A Helical Minibinder Against a DUF4136 Protein

The surface that the binder covers on the DUF4136 domain-containing protein of Salegentibacter salinarum has two parts: a helical face rich in leucine, valine and methionine, and a set of strands that expose phenylalanine and isoleucine. Several arginines and lysines lie among these nonpolar groups. The binder has 65 residues and reaches both parts, mainly through its first and third helices.

Target sequence: MKIQSLIMLATLFCCIHVNCQEEEQYDLRIFFTNYKNYKIAYQKSEKNTQIIIHKEISRTNISNSDYLKMKKIVTEEENDGLRKLIQIGENYREYETDTLIIKNGSSIVEIVDNFVENWERNKSHQESYPENRLILDGYGLIIFLKKNNITYESISVRTPTAQSHPEIFELYSKIESFYKKNAKKPVIE

Starting binder sequence: MKTAEEALEELLDVGSELADYLAAMLSFGEDEDDAFRNPEFAELYRRALRFYREFREALKEEEKR

Predicted complex (target, then binder):
């Protein structure tokens, strides 16, 4: 792995020096826990960039037969019972999805490009908590990145603010704000 | 006192978040063990287990009637 990591770094360095013809492409995804009922994908390709909001609407009613199956799984204490119940529940989820296509010259593109270019530094900030910070009933923010077919280690923070995690907070806030201002019929408030 | 239906609803709400996270991990080529190293995911899992046990307990109370 060390040799391949060095080759990858050298390849990126060479691309910078010779005005690499391959445009930087990535898939950035933002998830919330115990907070918002939607997730955000920011996908940059060679030709355009997309913001995709994927919002869960209320589940449809679970059928009587599936409810009886769930009861049996639980009362008989089947192995992997929790997973089995969640999988059954997945069949009843409904979603509302909206896609905003962004021209590569938009200001949001530069902001997100900068965050991705500095991924390792921005990830190191996930450990930055003010002394004596107390978080009761907070939420989780998790950011995934795949860039040029390479998966990076995710960023995970609890209840980020502009003070505690300025770069991470700004990223999420700016993407969300840009989507809300520019979408014809935003699916989130 | 929480009913079996209320416990199941809470379980499936948290379960939806777990399912979304795992789907993202799989699409990025990672597995479940990587997910449990994330403290926010581990907390979701603990909450899901709590609601699962509450559902089981509520069902047992219904059978006693």

All structures and outcomes described here are computed predictions, and none has been measured. Each candidate is compared with its parent, the best design so far, beginning with the starting sequence. Changes are always in the binder.

Ser16Leu, in the first helix, ranks level with the parent. Serine hydrogen-bonds to target Arg93, whereas leucine lies against target Arg59, Glu90 and Arg93, and binder Leu12 loses some packing. The new contacts may simply offset those given up.

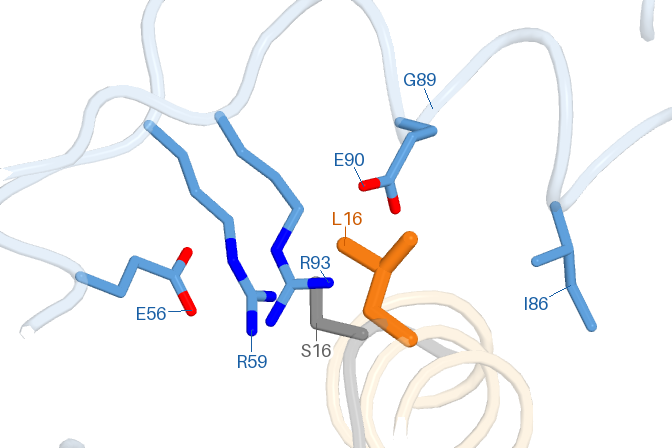
Ser16Leu near target Arg59, Glu90 and Arg93, with the old side chain gray, the new one orange and target residues blue. The close-ups each come from a single predicted structure, whose polar contacts are dashed; the text counts only contacts that most of the models share.

With Glu17Gln, the modelled interaction is essentially unchanged. Both side chains touch target Thr33 and hydrogen-bond to the backbone of Asn34, suggesting that this first-helix position does not need a negative charge.

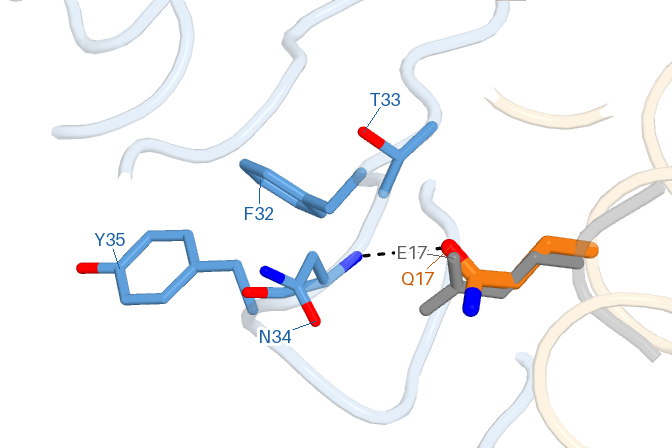
Glu17Gln beside target Thr33 and Asn34.

Glu40Thr, in the third helix, brings neither a predicted gain nor a loss. Glutamate rests on target Gly140 and Ile142 and forms a salt bridge with Arg158. The shorter threonine keeps only Ile142 but hydrogen-bonds to target Ser156, apparently an even trade.

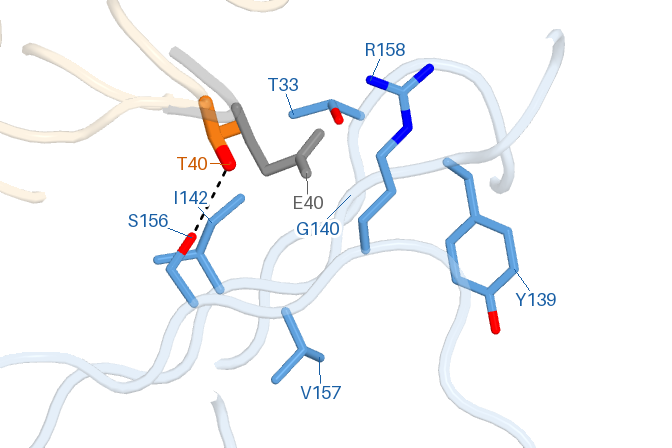
Glu40Thr with target Ile142, Ser156 and Arg158.

Ala4Pro + Glu40Asp leaves the ranking where it was. Binder position 4 only grazes target Tyr67 in either form. Aspartate retains the salt bridge to target Arg158 and adds a hydrogen bond to Ser156, but no longer covers Gly140 or Ile142.

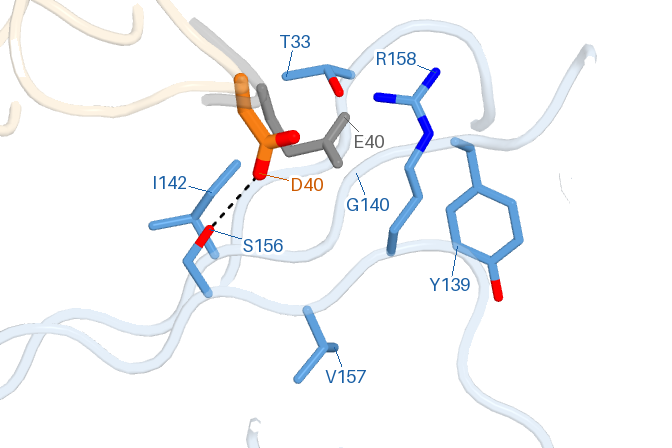
Glu40Asp near target Ser156 and Arg158.

The candidate carrying Ala19Ile ranks about the same as the parent. The larger side chain extends from the first helix to target Ile86 while keeping alanine's contact with Glu90. Why this added nonpolar contact yields nothing is unclear.

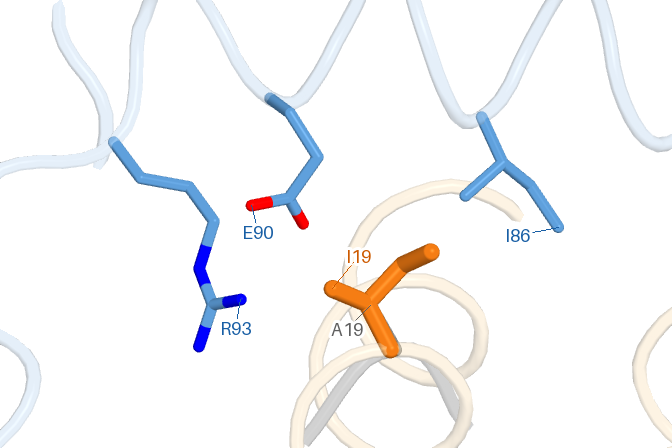
Ala19Ile facing target Ile86, Glu90 and Arg93.

Glu17Lys makes no appreciable difference to the prediction. Lysine stays on target Thr33, and the hydrogen bond moves from the backbone of Asn34 to that of Lys36. Backbone offers both donors and acceptors, which may explain why even charge reversal is tolerated.

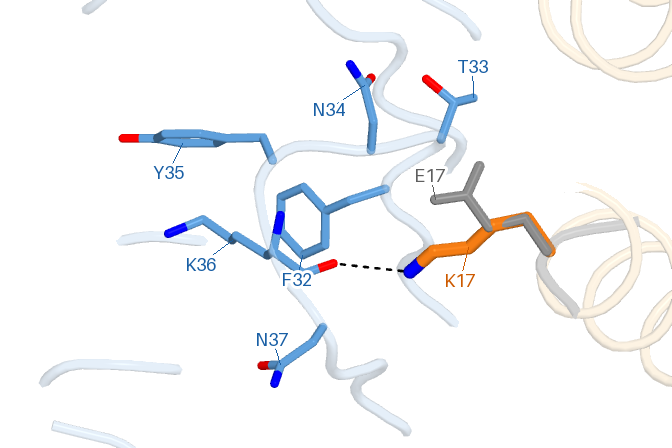
Glu17Lys alongside target Thr33, Asn34 and Lys36.

For Glu30Asn + Tyr52Leu, the modelled interaction holds steady. Binder loop residue 30 largely withdraws from target Thr151. In the third helix, leucine preserves tyrosine's contacts with target Val74 and Leu82 but loses Gly81 and Leu85, so a smaller nonpolar group seems adequate here.

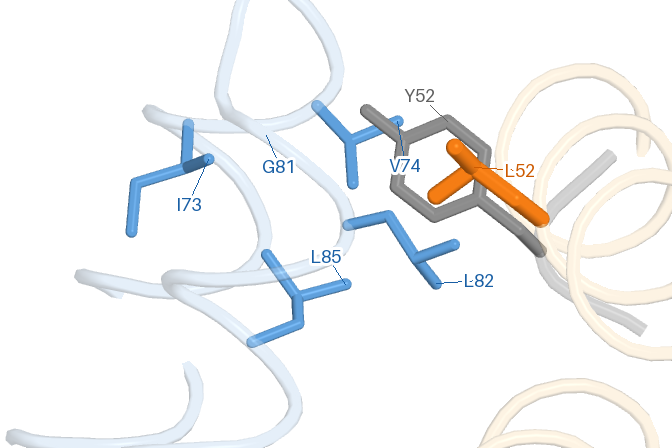
Tyr52Leu against target Val74, Gly81, Leu82 and Leu85.

Glu30Lys + Tyr52Phe also ranks alongside the parent. Lysine scarcely reaches target Thr151, against which glutamate rested. Phenylalanine keeps all of tyrosine's packing partners and adds target Glu78, consistent with the ring doing the work without its hydroxyl.

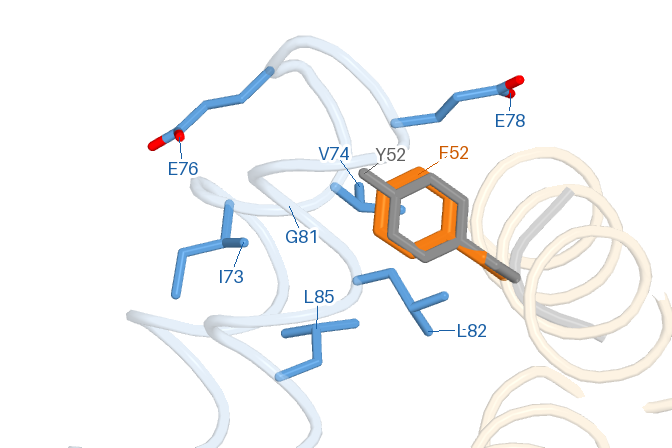
Tyr52Phe among target Val74, Glu78, Leu82 and Leu85.

Combining Glu17Val + Asn38Asp produces no clear shift in rank. Valine still touches target Thr33, but its side chain cannot hydrogen-bond to Asn34. Aspartate, in a binder loop, maintains asparagine's hydrogen bond to target Ser156. The starting design remains the parent.

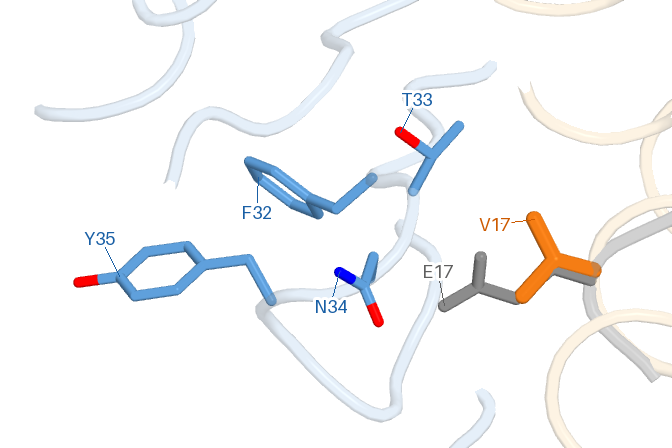
Glu17Val next to target Thr33 and Asn34.

Glu40Ile gives a predicted gain. Isoleucine retains the contacts with target Gly140 and Ile142 and spreads onto Thr33, Ser156 and Val157, while binder Glu43 takes over the salt bridge to target Arg158. Since threonine and aspartate brought no gain, this patch of strand probably prefers a larger, fully nonpolar branched group, which is cheaper to bury than a polar one. This candidate becomes the parent.

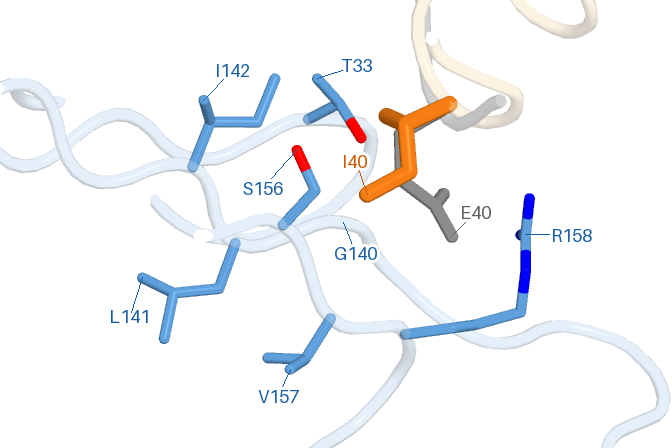
Glu40Ile with target Thr33, Gly140, Ile142, Ser156 and Val157.

On the Ile40 parent, Ser16Leu is again neutral in the ranking. Leucine exchanges the hydrogen bonds to target Arg93 for packing along Arg59, Glu90 and Arg93. Neighbouring binder residues Leu12 and Ala19 lose contacts, which may cancel any benefit.

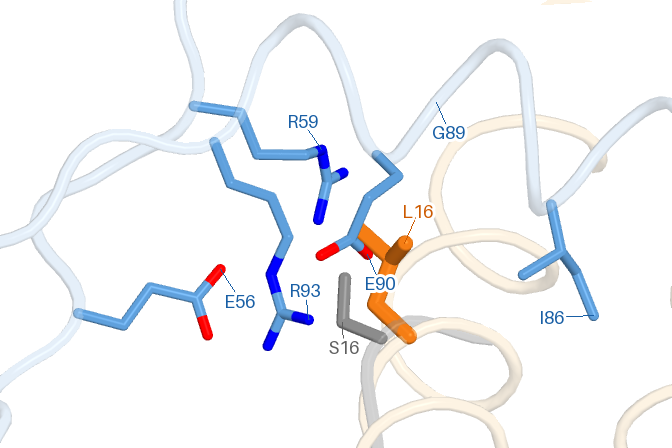
Ser16Leu beside target Arg59, Glu90 and Arg93.

Tyr52Phe alone leaves predicted binding much as it was. Both rings sit against target Val74, Gly81, Leu82 and Leu85, which supports more directly the view that the hydroxyl is dispensable.

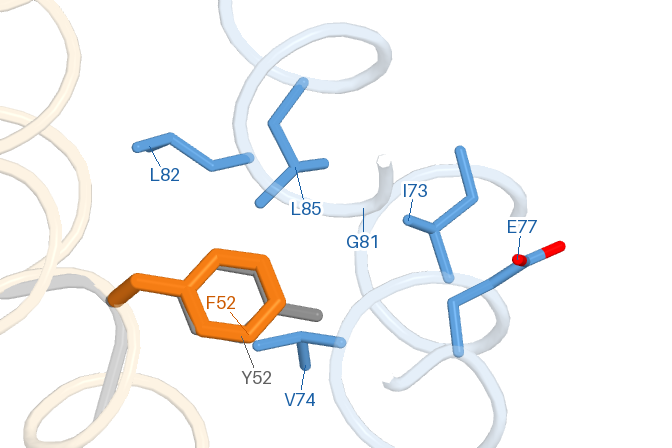
Tyr52Phe facing target Val74, Gly81, Leu82 and Leu85.

With Leu8His + Phe28Leu, both in the first helix, the modelled interaction gets weaker. Histidine keeps leucine's partners, target Tyr67 and Met70, but brings polarity to a hydrophobic site. Leu28 remains on target Asp27, Arg29, Phe144 and Lys146 but loses the ring's contacts with Leu145 and Thr151, and its backbone hydrogen bond shifts from Thr151 to Lys146. Either change could be responsible, and neither is kept.

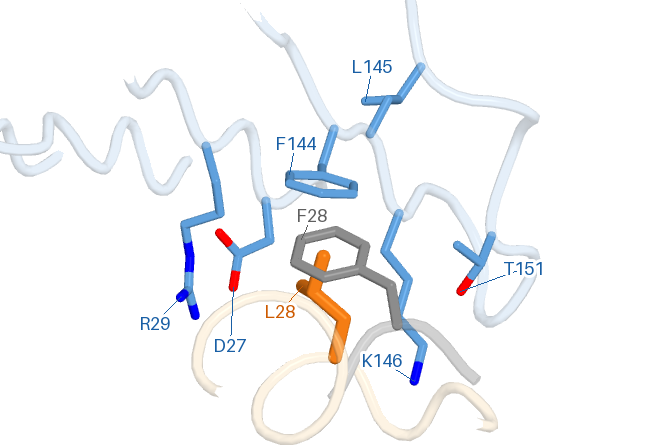
Phe28Leu among target Arg29, Phe144, Leu145, Lys146 and Thr151.

Glu9Gln + Asn38His ranks on a par with the parent. Binder residue 9 loses its backbone hydrogen bond to target Arg59, and histidine gives up the bond to target Ser156, only brushing Ser154. These polar links appear expendable, although a new hydrogen bond from binder Ser16 to target Arg59 may compensate.

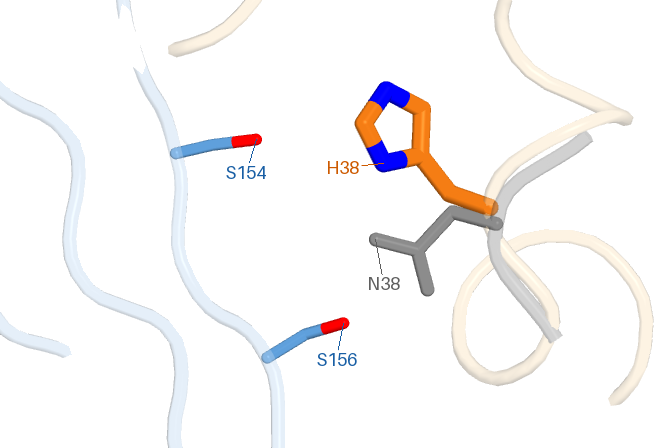
Asn38His near target Ser154 and Ser156.

Leu8Phe + Glu43Met results in a predicted loss. Phenylalanine adds target Ile62 to the existing Tyr67 and Met70 contacts, but binder Leu11 loses target Leu85 and binder Leu12 loses target Met70 and Gly89, as though the ring displaced its neighbours. Methionine, meanwhile, removes the salt bridge to target Arg158. The two effects cannot be separated, and the parent stands.

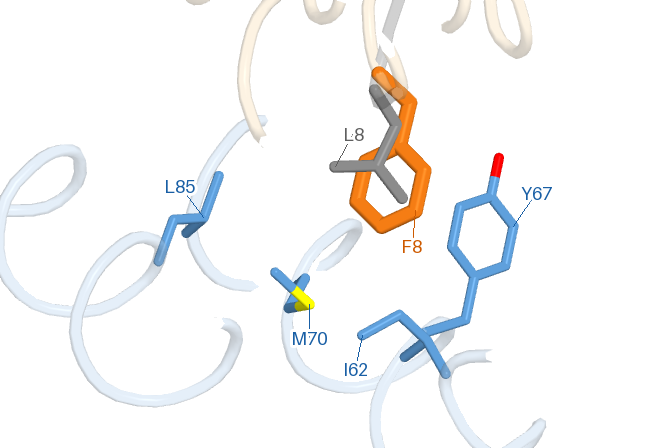
Leu8Phe against target Ile62, Tyr67 and Met70.

Leu59Val has no evident effect on the ranking. Near the end of the third helix, valine reaches the same target residues as leucine, Lys71, Val74 and Thr75, so the shorter chain seems sufficient. Binder Glu62 also gains a salt bridge with target Lys71.

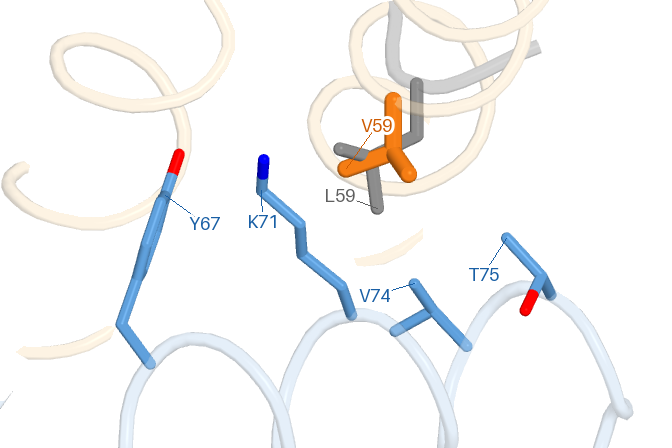
Leu59Val beside target Lys71, Val74 and Thr75.

After Ser16Asp + Asp33Glu, the modelled interaction is about as strong as before. Where serine hydrogen-bonded to target Arg93, aspartate forms salt bridges with both Arg59 and Arg93, but it also approaches target Glu56 and Glu90. Attraction and repulsion plausibly balance. Binder residue 33, in the second helix, has no lasting target contact in either form.

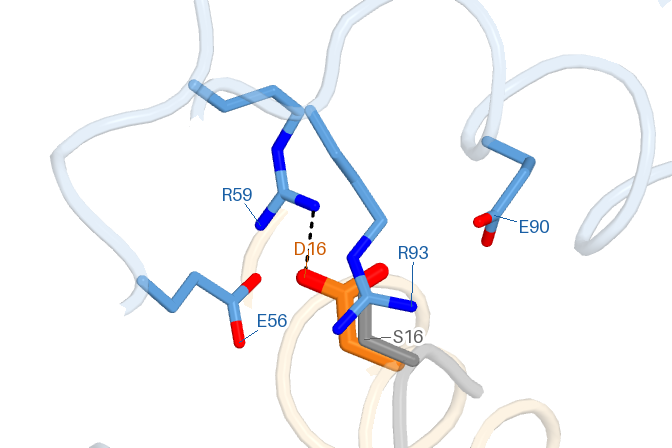
Ser16Asp amid target Glu56, Arg59, Glu90 and Arg93.

Ser16Leu + Met25Phe ranks better than the parent and is carried forward. Leucine trades the hydrogen bonds to target Arg93 for packing against Gly89, Glu90 and Arg93. Further along the first helix, phenylalanine covers target Ile142 as well as Phe144, methionine's partner, and binder Tyr21 gains hydrogen bonds to target Thr33 and the backbone of Phe31. Ser16Leu alone was neutral on this same parent, which points to Phe25, perhaps because a rigid ring fits the nonpolar strands better than a flexible chain. It may still depend on Leu16, since Met25Phe is not tested alone.

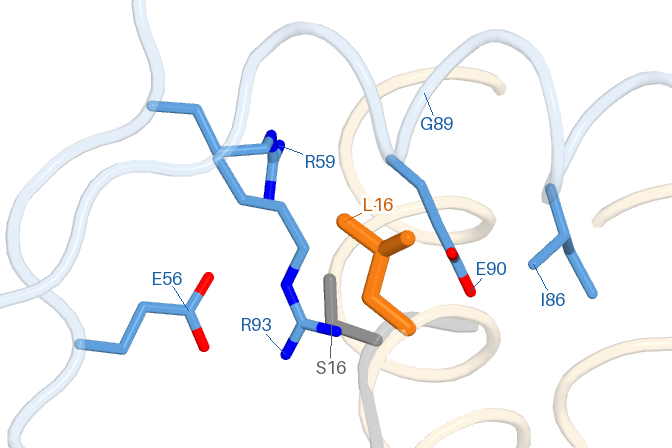
Ser16Leu with target Gly89, Glu90 and Arg93.

The best design overall carries Ser16Leu + Met25Phe + Glu40Ile. It ranks better than the starting binder, and its interface is predicted with confidence.

Final binder sequence: MKTAEEALEELLDVGLELADYLAAFLSFGEDEDDAFRNPIFAELYRRALRFYREFREALKEEEKR

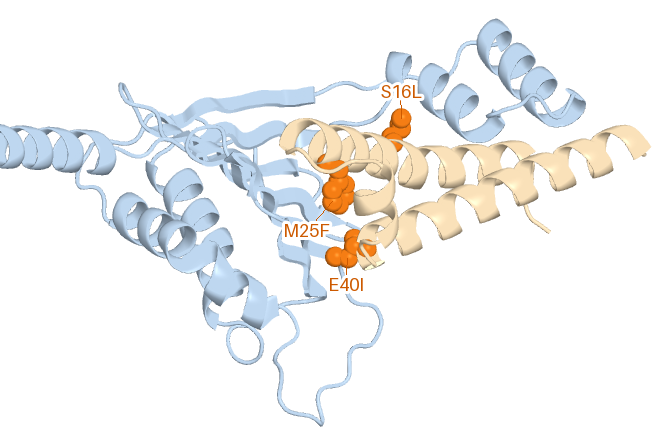
The final complex, with the target pale blue, the binder pale orange and the side chains of Leu16, Phe25 and Ile40 as orange spheres.

The predictions chiefly favor nonpolar coverage of the target's strands around Phe31, Ile142 and Phe144. Binder Tyr21, Ala24, Phe25, Phe28 and Ile40 provide it, and both predicted gains bring a new hydrophobic side chain against target Ile142. Position 40 does best with isoleucine, ahead of threonine or an acid, and position 25 with an aromatic ring, at least alongside Leu16. On the target's helical face, binder Leu8, Leu11, Leu49, Tyr52, Phe55 and Leu59 form the other hydrophobic contact, where position 52 accepts phenylalanine or leucine and position 59 accepts valine.

Around these patches, the favored design pairs acids with the target's basic residues: binder Glu9 and Asp13 with target Arg59, Asp20 with target Lys39 and Arg93, Glu32 with target Arg83, and Glu43 with target Arg158. Binder positions 16, 17, 30 and 38 tolerate varied side chains, and rearranging their polar contacts offers no predicted gain. The combinations to avoid are histidine at 8 with loss of the ring at 28, and phenylalanine at 8 with loss of the acid at 43. As those changes occur only in pairs, the cautious reading of the predictions is to keep Leu8, Phe28 and Glu43 together.